Mutations in a nanobody against an HTH cro/C1-type domain-containing protein

The starting design was a 125-residue nanobody (VHH), modelled with its CDR1 and CDR3 loops against a largely helical patch of an HTH cro/C1-type domain-containing protein from Gammaproteobacteria. All structures and binding effects here were computed, so they are plausible guesses rather than measurements.

Target sequence: MNSLAPYLDELKKMKELGSDAELARFLGVSRTHISQIRSGIHMGELLCFELALMLKRKPIELLALNRAIRSKDSRLKRYWLDIHSQCMAK

Starting design: QVQLVESGGGSVQAGGSLRLSCAASGKTLSNYTIGWFRQAPGKEREGVAALSWDLVTTYYADSVKGRFTVSLDNAKNTVYLQMNSLKPEDTALYYCAALARIRFDFSAPESEFYWGQGTQVTVSA

Predicted complex (target, then binder):
């Protein structure tokens, strides 16, 4: 599934956050927004950028996936997924 | 849990300078943003300045911009508030506060902050 959920899980582990409620509080978003991201909805670009920096990843890795999720056109979505794939080690 | 101890308060004449310190212990500051609040007698507590650890971003209240500077000494786990060109209206009890969020939010519920005990700053005319 193409979502940002794995990155949220990585941050929870890194920052020792015990719940999605704590994660939402840490990120300054609602618990509903965390649930939406886990279900495959994009996040705001500034938050996505900040998440990448906290994870010590190049921002383009996360921004590319976030833009792919946001894209309604299949060609544009594939373009961003290809960029994301080029960034991933996993 | 993070514990915060402020120091550096005192009395000074208008135009003078003070440097407040906020030393943190317990957990590392990497999981927290740090901000300064102040409360004058008979007034509501107000945000003064904040520093984001992960972005080196600073925020200042309009009333202190250009006069106050927040900074970090990572090795000492200490945040500073340099206060220059002090005015009598800067007289207040100054608190540092830690928030387990990526951005300091002055509007967060008070129960979410880890508070220091406060340090008094008095500026005489």
């Amino acid at each position: 599934m193409n979502s940002l959920a794995p990155y949220l899980d990585e941050l929870k582990k890194m920052k020792e956050l015990g719940s999605d409620a704590e994660l939402a509080r840490f990120l300054g978003v609602s618990r509903t927004h965390i649930s939406q991201i886990r279900s495959g909805i994009h996040m705001g670009e500034l938050l996505c950028f900040e998440l990448a920096l906290m994870l010590k990843r190049k921002p383009i890795e996360l921004l590319a996936l976030n833009r792919a999720i946001r894209s309604k056109d299949s060609r544009l979505k594939r373009y961003w997924l290809d960029i994301h794939s080029q960034c991933m080690a996993k | 849990q993070v514990q915060l101890v402020e120091s550096g308060g005192g009395s000074v004449q208008a135009g003078g300078s003070l440097r407040l310190s906020c030393a943190a212990s317990g957990k590392t500051l990497s999981n927290y943003t740090i901000g300064w609040f102040r409360q004058a007698p008979g007034k509501e507590r107000e945000g003064v300045a904040a520093l984001s650890w992960d972005l080196v971003t600073t925020y200042y209240a309009d009333s202190v911009k250009g006069r106050f500077t927040v900074s970090l000494d990572n090795a000492k786990n200490t945040v500073y508030l340099q206060m220059n060109s002090l005015k009598p209206e800067d007289t207040a009890l100054y608190y540092c506060a830690a928030l387990a969020r990526i951005r300091f939010d002055f509007s967060a519920p008070e129960s979410e902050f880890y508070w220091g005990q406060g340090t008094q700053v008095t500026v005489s005319a």

Numbering is sequential along each chain, not by an antibody scheme. In the binder's CDR1, K27 formed a salt bridge with target E16, the S30 backbone hydrogen-bonded to target K15, and N31 rested against that lysine. In CDR3, I102 made a backbone-to-backbone hydrogen bond with target F26 and nestled among target F26, L27, E50 and M54. Binder R103 formed a salt bridge with target E50 and hydrogen-bonded to the target L27 backbone, while binder E112 paired with target R25.

In round 1, S to G at position 30 of the binder produced about equivalent predicted binding. The serine's bond to target K15 had used its backbone, which glycine retains, but the variant could not be placed reliably enough to confirm that the bond survived. The starting design remained the running best.

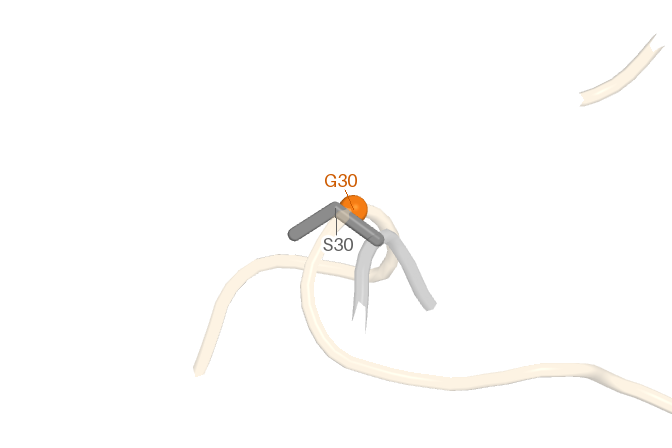
S to G at position 30, with the old side chain gray and the new orange; target residues, otherwise blue, are too distant to be drawn. Each close-up shows one of several predicted models, with close polar atoms joined by dashes; a bond that most other predictions lack is treated as absent in the text.

In round 2, with T to N at position 28, predicted affinity increased. The threonine had made no stable contact, whereas the asparagine grazed target E16. Nearby in CDR1, N31 gained a hydrogen bond to the target K15 backbone and S30 lost its bond to K15, so the benefit may have come from the loop resettling. The mutation was carried forward.

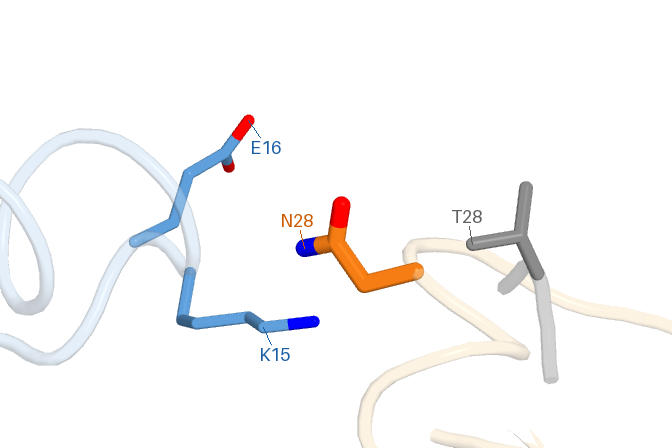
T to N at position 28, with the old binder laid onto the new pose, beside target K15 and E16.

In round 3, the variant with R to Y at position 103 was impaired in predicted binding and was dropped. The CDR3 arginine had paired with target E50, and the tyrosine variant had no dependable placement. A neutral ring presumably could not replace that charge attraction.

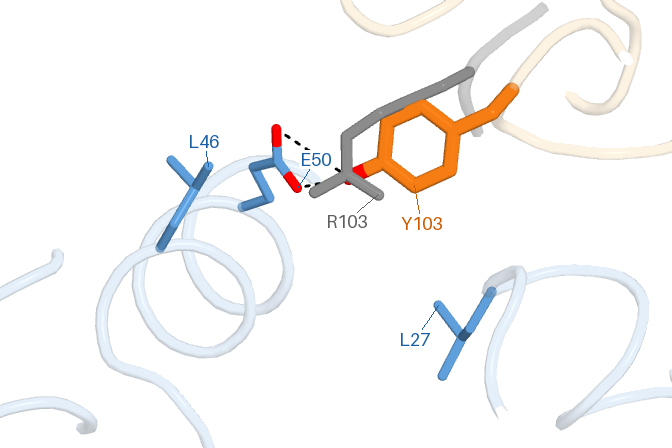
R to Y at position 103, with target L27, L46 and E50.

In round 4, N to D at position 28 was a step backward from the running best in predicted binding. The asparagine had sat at the edge of target E16, where a similarly shaped but negative side chain would probably be repelled. The variant's position was uncertain, and the asparagine stayed.

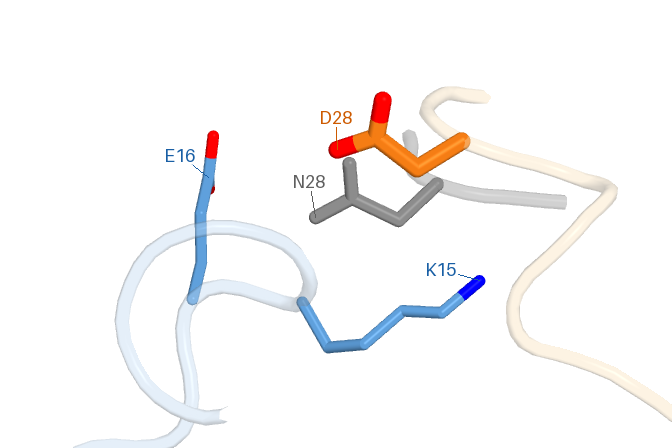
N to D at position 28, with target K15 and E16.

In round 5, R to P at position 103 appeared in the model to leave the binder far worse at binding, and was discarded. No reliable arrangement emerged. Proline could not keep the salt bridge to target E50, and its rigid ring may also have distorted the backbone beside binder I102.

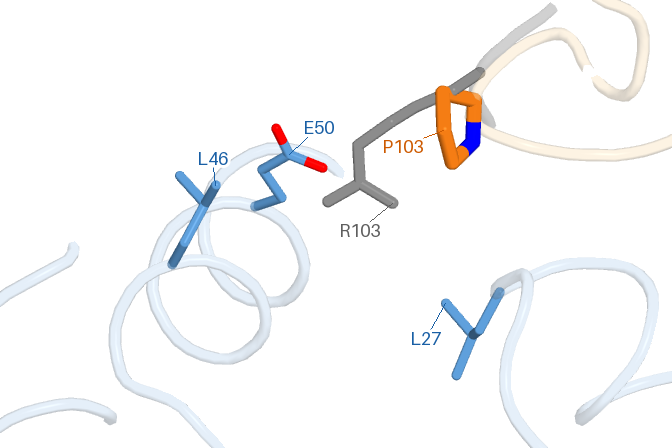
R to P at position 103, with target L27, L46 and E50.

In round 6, S to P at position 30 produced looser predicted binding than the running best and was not kept. The serine only brushed target K15 by then, and the variant's placement was unclear. Since glycine had been tolerated, proline's constraint on the CDR1 backbone seemed a likelier cause than the missing hydroxyl.

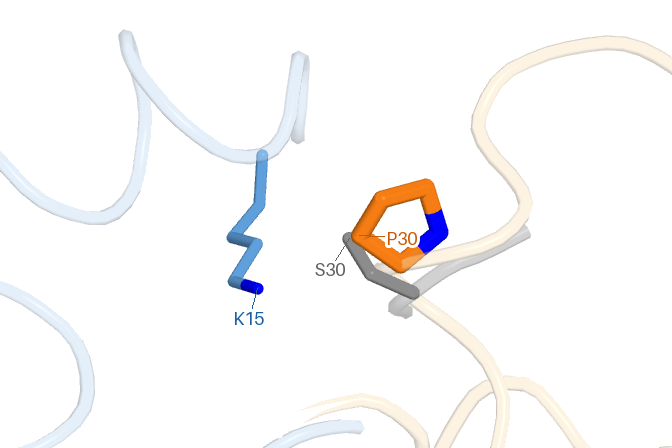
S to P at position 30, with target K15.

In round 7, with K to H at position 27, predicted affinity was roughly maintained. The lysine no longer had a lasting contact in the running best. The histidine hydrogen-bonded to target E16, as did binder N28, but these new bonds brought no clear gain, and the lysine stayed.

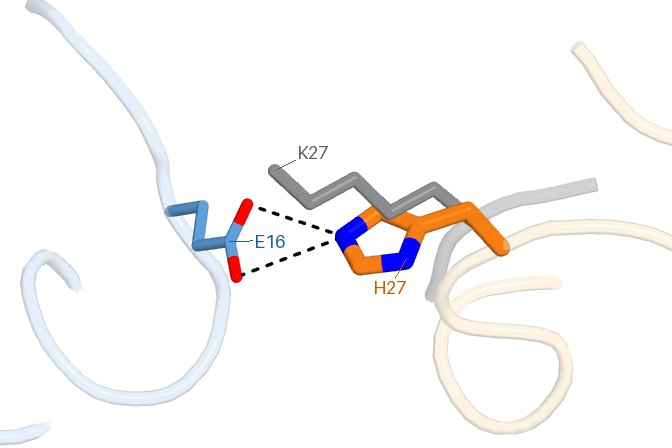
K to H at position 27, with target E16.

In round 8, the variant with R to N at position 103 was impaired in modelled binding and was set aside. It could not be positioned with confidence. Asparagine is polar but short and neutral, which again suggested that pairing with target E50 needed arginine's charge and reach.

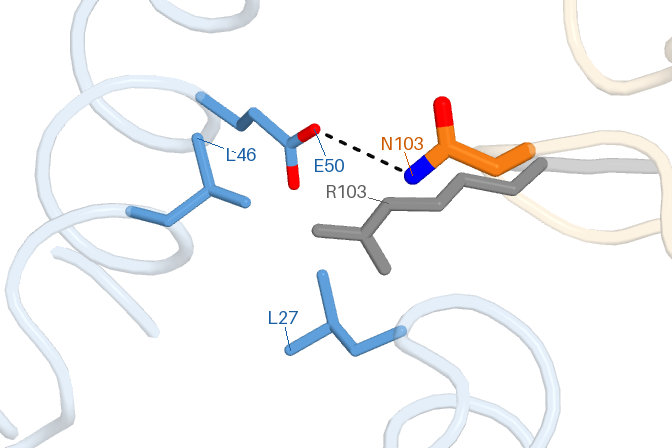
R to N at position 103, with target L27, L46 and E50.

In round 9, N to R at position 31 was neither a gain nor a loss in predicted binding. Like the asparagine, the arginine lay against target K15 and hydrogen-bonded to its backbone, which may explain the tie. Binder S30 also gained hydrogen bonds to K15, without evident benefit. The running best was unchanged.

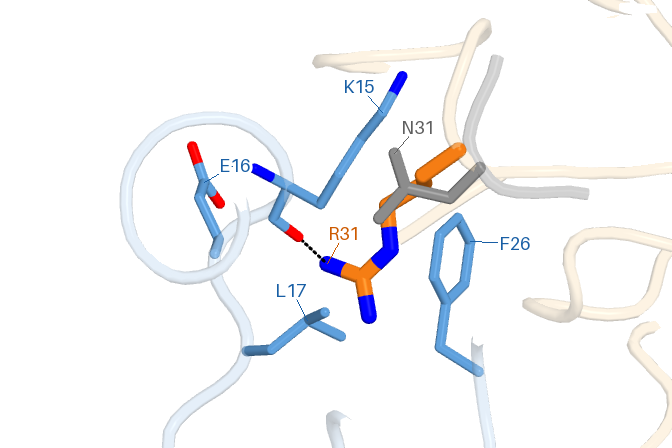
N to R at position 31, with target K15, E16, L17 and F26.

In round 10, N to R at position 28 together with R to G at position 101 appeared in the model to leave the binder better at binding. Binder R28 lay along target E16 and formed a salt bridge with it, where asparagine had only grazed it. In CDR3, R101 had skimmed target R25 and F26, and the glycine skimmed only F26. Binder S30 gained a hydrogen bond to target K15, and binder N31 settled against target F26. The new charge pair may have helped, as may removing a positive charge near target R25, but neither mutation was tested alone. Both were carried forward.

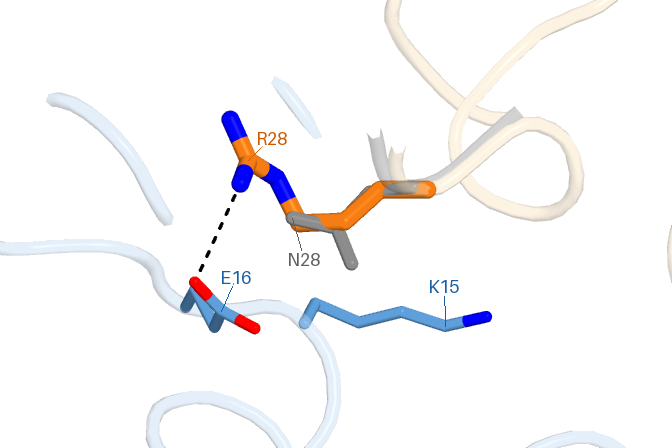
N to R at position 28, with target K15 and E16.

In round 11, the variant with D to S at position 54 was impaired in predicted binding and was dropped. In the running best, this CDR2 aspartate formed a salt bridge with target K15 and leaned on target M54. Serine kept only a faint contact with K15, and binder L55 came away from target L53. Losing the charge pair was a likely cause.

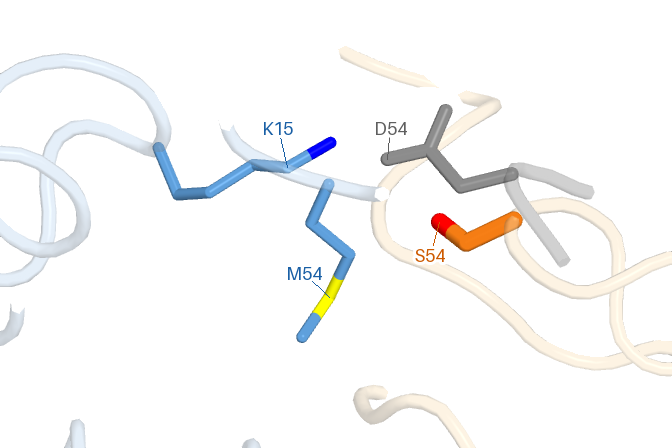
D to S at position 54, with target K15 and M54.

In round 12, D to V at position 54 was a large step backward in predicted binding. Valine, like serine, could not form the salt bridge to target K15, and its branched, nonpolar side chain may have suited the lysine's surroundings even less. The modelled complex was too uncertain to check this, and the aspartate stayed.

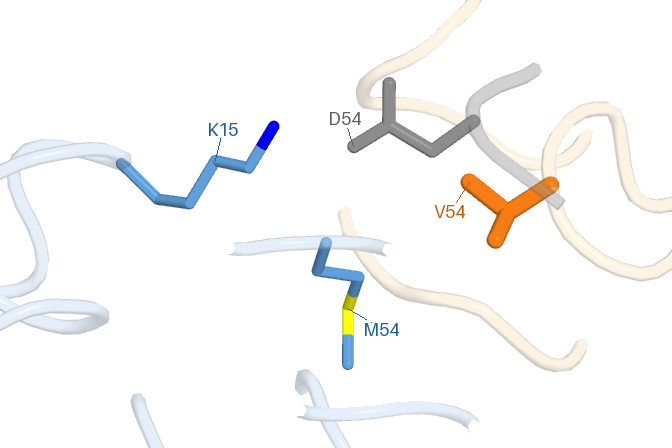
D to V at position 54, with target K15 and M54.

In round 13, L to R at position 55 appeared in the model to leave the binder far worse at binding, and was discarded. The CDR2 leucine had rested against target E50 and L53. Arginine found no stable contact, even with the acidic E50, suggesting that this spot favored nonpolar packing over another charge.

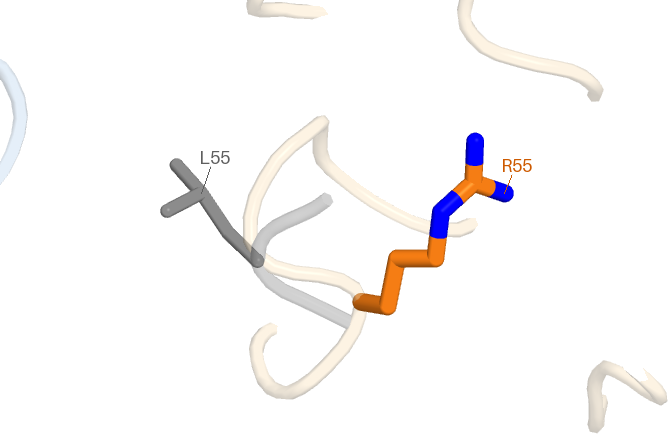
L to R at position 55, with the old binder laid onto the new pose and no target residue near enough to be drawn.

In round 14, A to F at position 100 produced much tighter predicted binding than the running best. The small CDR3 alanine had made no consistent contact, whereas the phenylalanine fitted against target L17, E22, R25 and F26. Its ring probably covered a nonpolar patch formed by L17, F26 and the carbon stretches of the charged side chains. The mutation was carried forward.

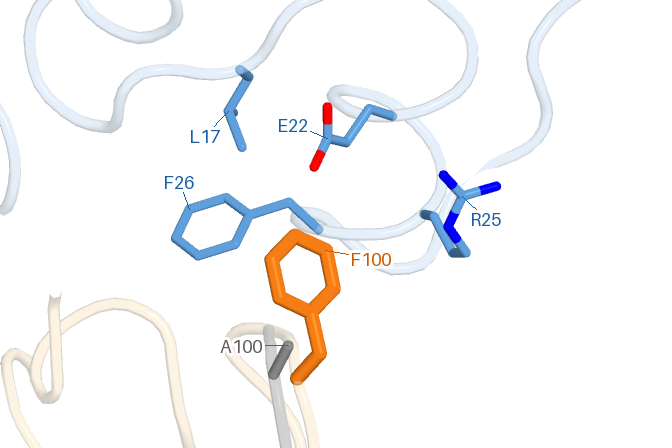
A to F at position 100, with target L17, E22, R25 and F26.

In round 15, the variant with N to D at position 31 was severely impaired in predicted binding and was not kept. Aspartate formed a salt bridge with target K15 and stayed against target F26, but lost the asparagine's packing against K15 and its bond to that residue's backbone. Binder F100 also lost contact with target E22. Asparagine and arginine side chains can donate a hydrogen bond to a backbone carbonyl and aspartate cannot, which may have outweighed the new charge pair.

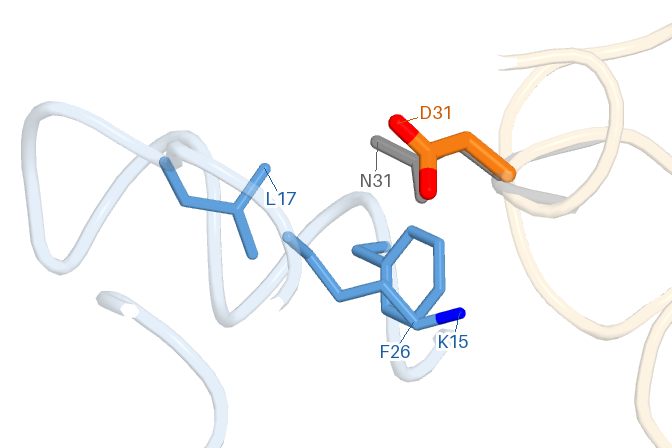
N to D at position 31, with target K15, L17 and F26.

In round 16, F to Y at position 100 together with G to Q at position 101 was a large step backward in predicted binding. The tyrosine kept target L17 and F26 and hydrogen-bonded to the target K15 backbone, but gave up E22 and R25. The glutamine lay against target R25, where glycine had only skimmed F26. The binder shifted, bringing its W53 onto target E50, L53 and M54, while its R28 lost packing against target E16 and its N31 lost hold of target K15. The shift may explain the loss, but neither mutation could be blamed alone, and both were dropped.

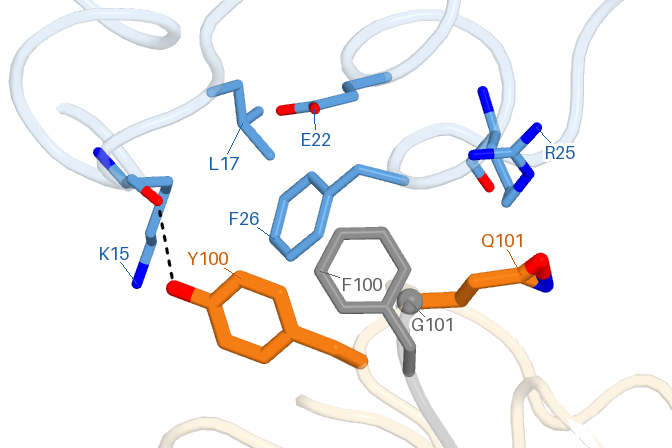
F to Y at position 100 and G to Q at position 101, with target K15, L17, E22, R25 and F26.

In round 17, R to Y at position 28 together with L to E at position 55 appeared in the model to leave the binder worse at binding. The tyrosine still lay along target E16, with a hydrogen bond replacing the salt bridge. The leucine had covered target E50, L53 and M54, whereas the glutamate, possibly repelled by E50, made no lasting contact. Either mutation could have been responsible, and neither was kept.

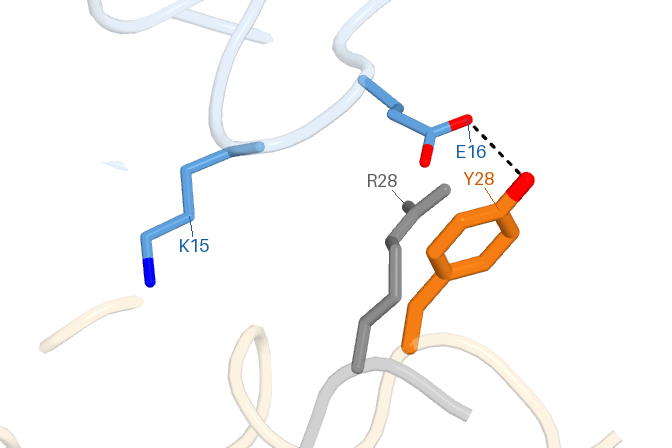
R to Y at position 28, with target K15 and E16.

The best design overall came from round 14 and differed from the start by T to R at position 28, A to F at position 100 and R to G at position 101. Its predicted binding was far better than that of the start, and its interface was modelled with confidence.

Final design: QVQLVESGGGSVQAGGSLRLSCAASGKRLSNYTIGWFRQAPGKEREGVAALSWDLVTTYYADSVKGRFTVSLDNAKNTVYLQMNSLKPEDTALYYCAALFGIRFDFSAPESEFYWGQGTQVTVSA

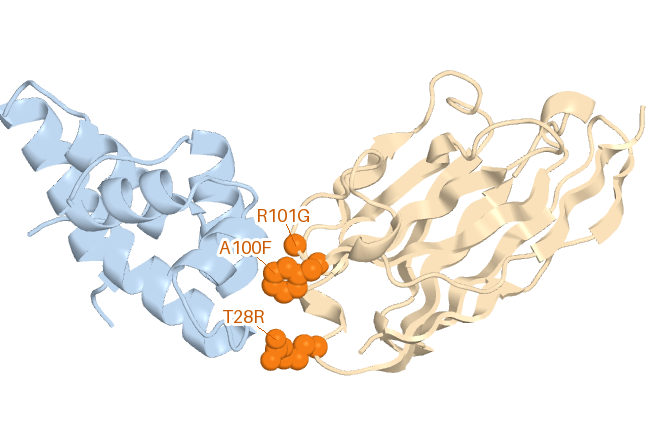
The whole final complex, with the target pale blue, the binder pale orange and side chains that differ from the start as orange spheres.

The predictions favored a binder with nonpolar side chains at the center of the interface. These were a phenylalanine at 100 against target L17, E22, R25 and F26, a leucine at 55 against target E50, L53 and M54, and the isoleucine at 102, never varied, against target F26, L27 and M54. Around them, they favored complementary charges: aspartate at 54 for target K15, arginine at 103 for target E50, and arginine at 28 for target E16, although that arginine was only introduced alongside glycine at 101. Position 31 appeared to need a hydrogen-bond donor for the target K15 backbone. The predictions disfavored aspartate at 28 or 31, proline at 30 or 103, neutral replacements at 54 or 103, and arginine at 55. Tyrosine at 100 with glutamine at 101, and tyrosine at 28 with glutamate at 55, were disfavored as pairs.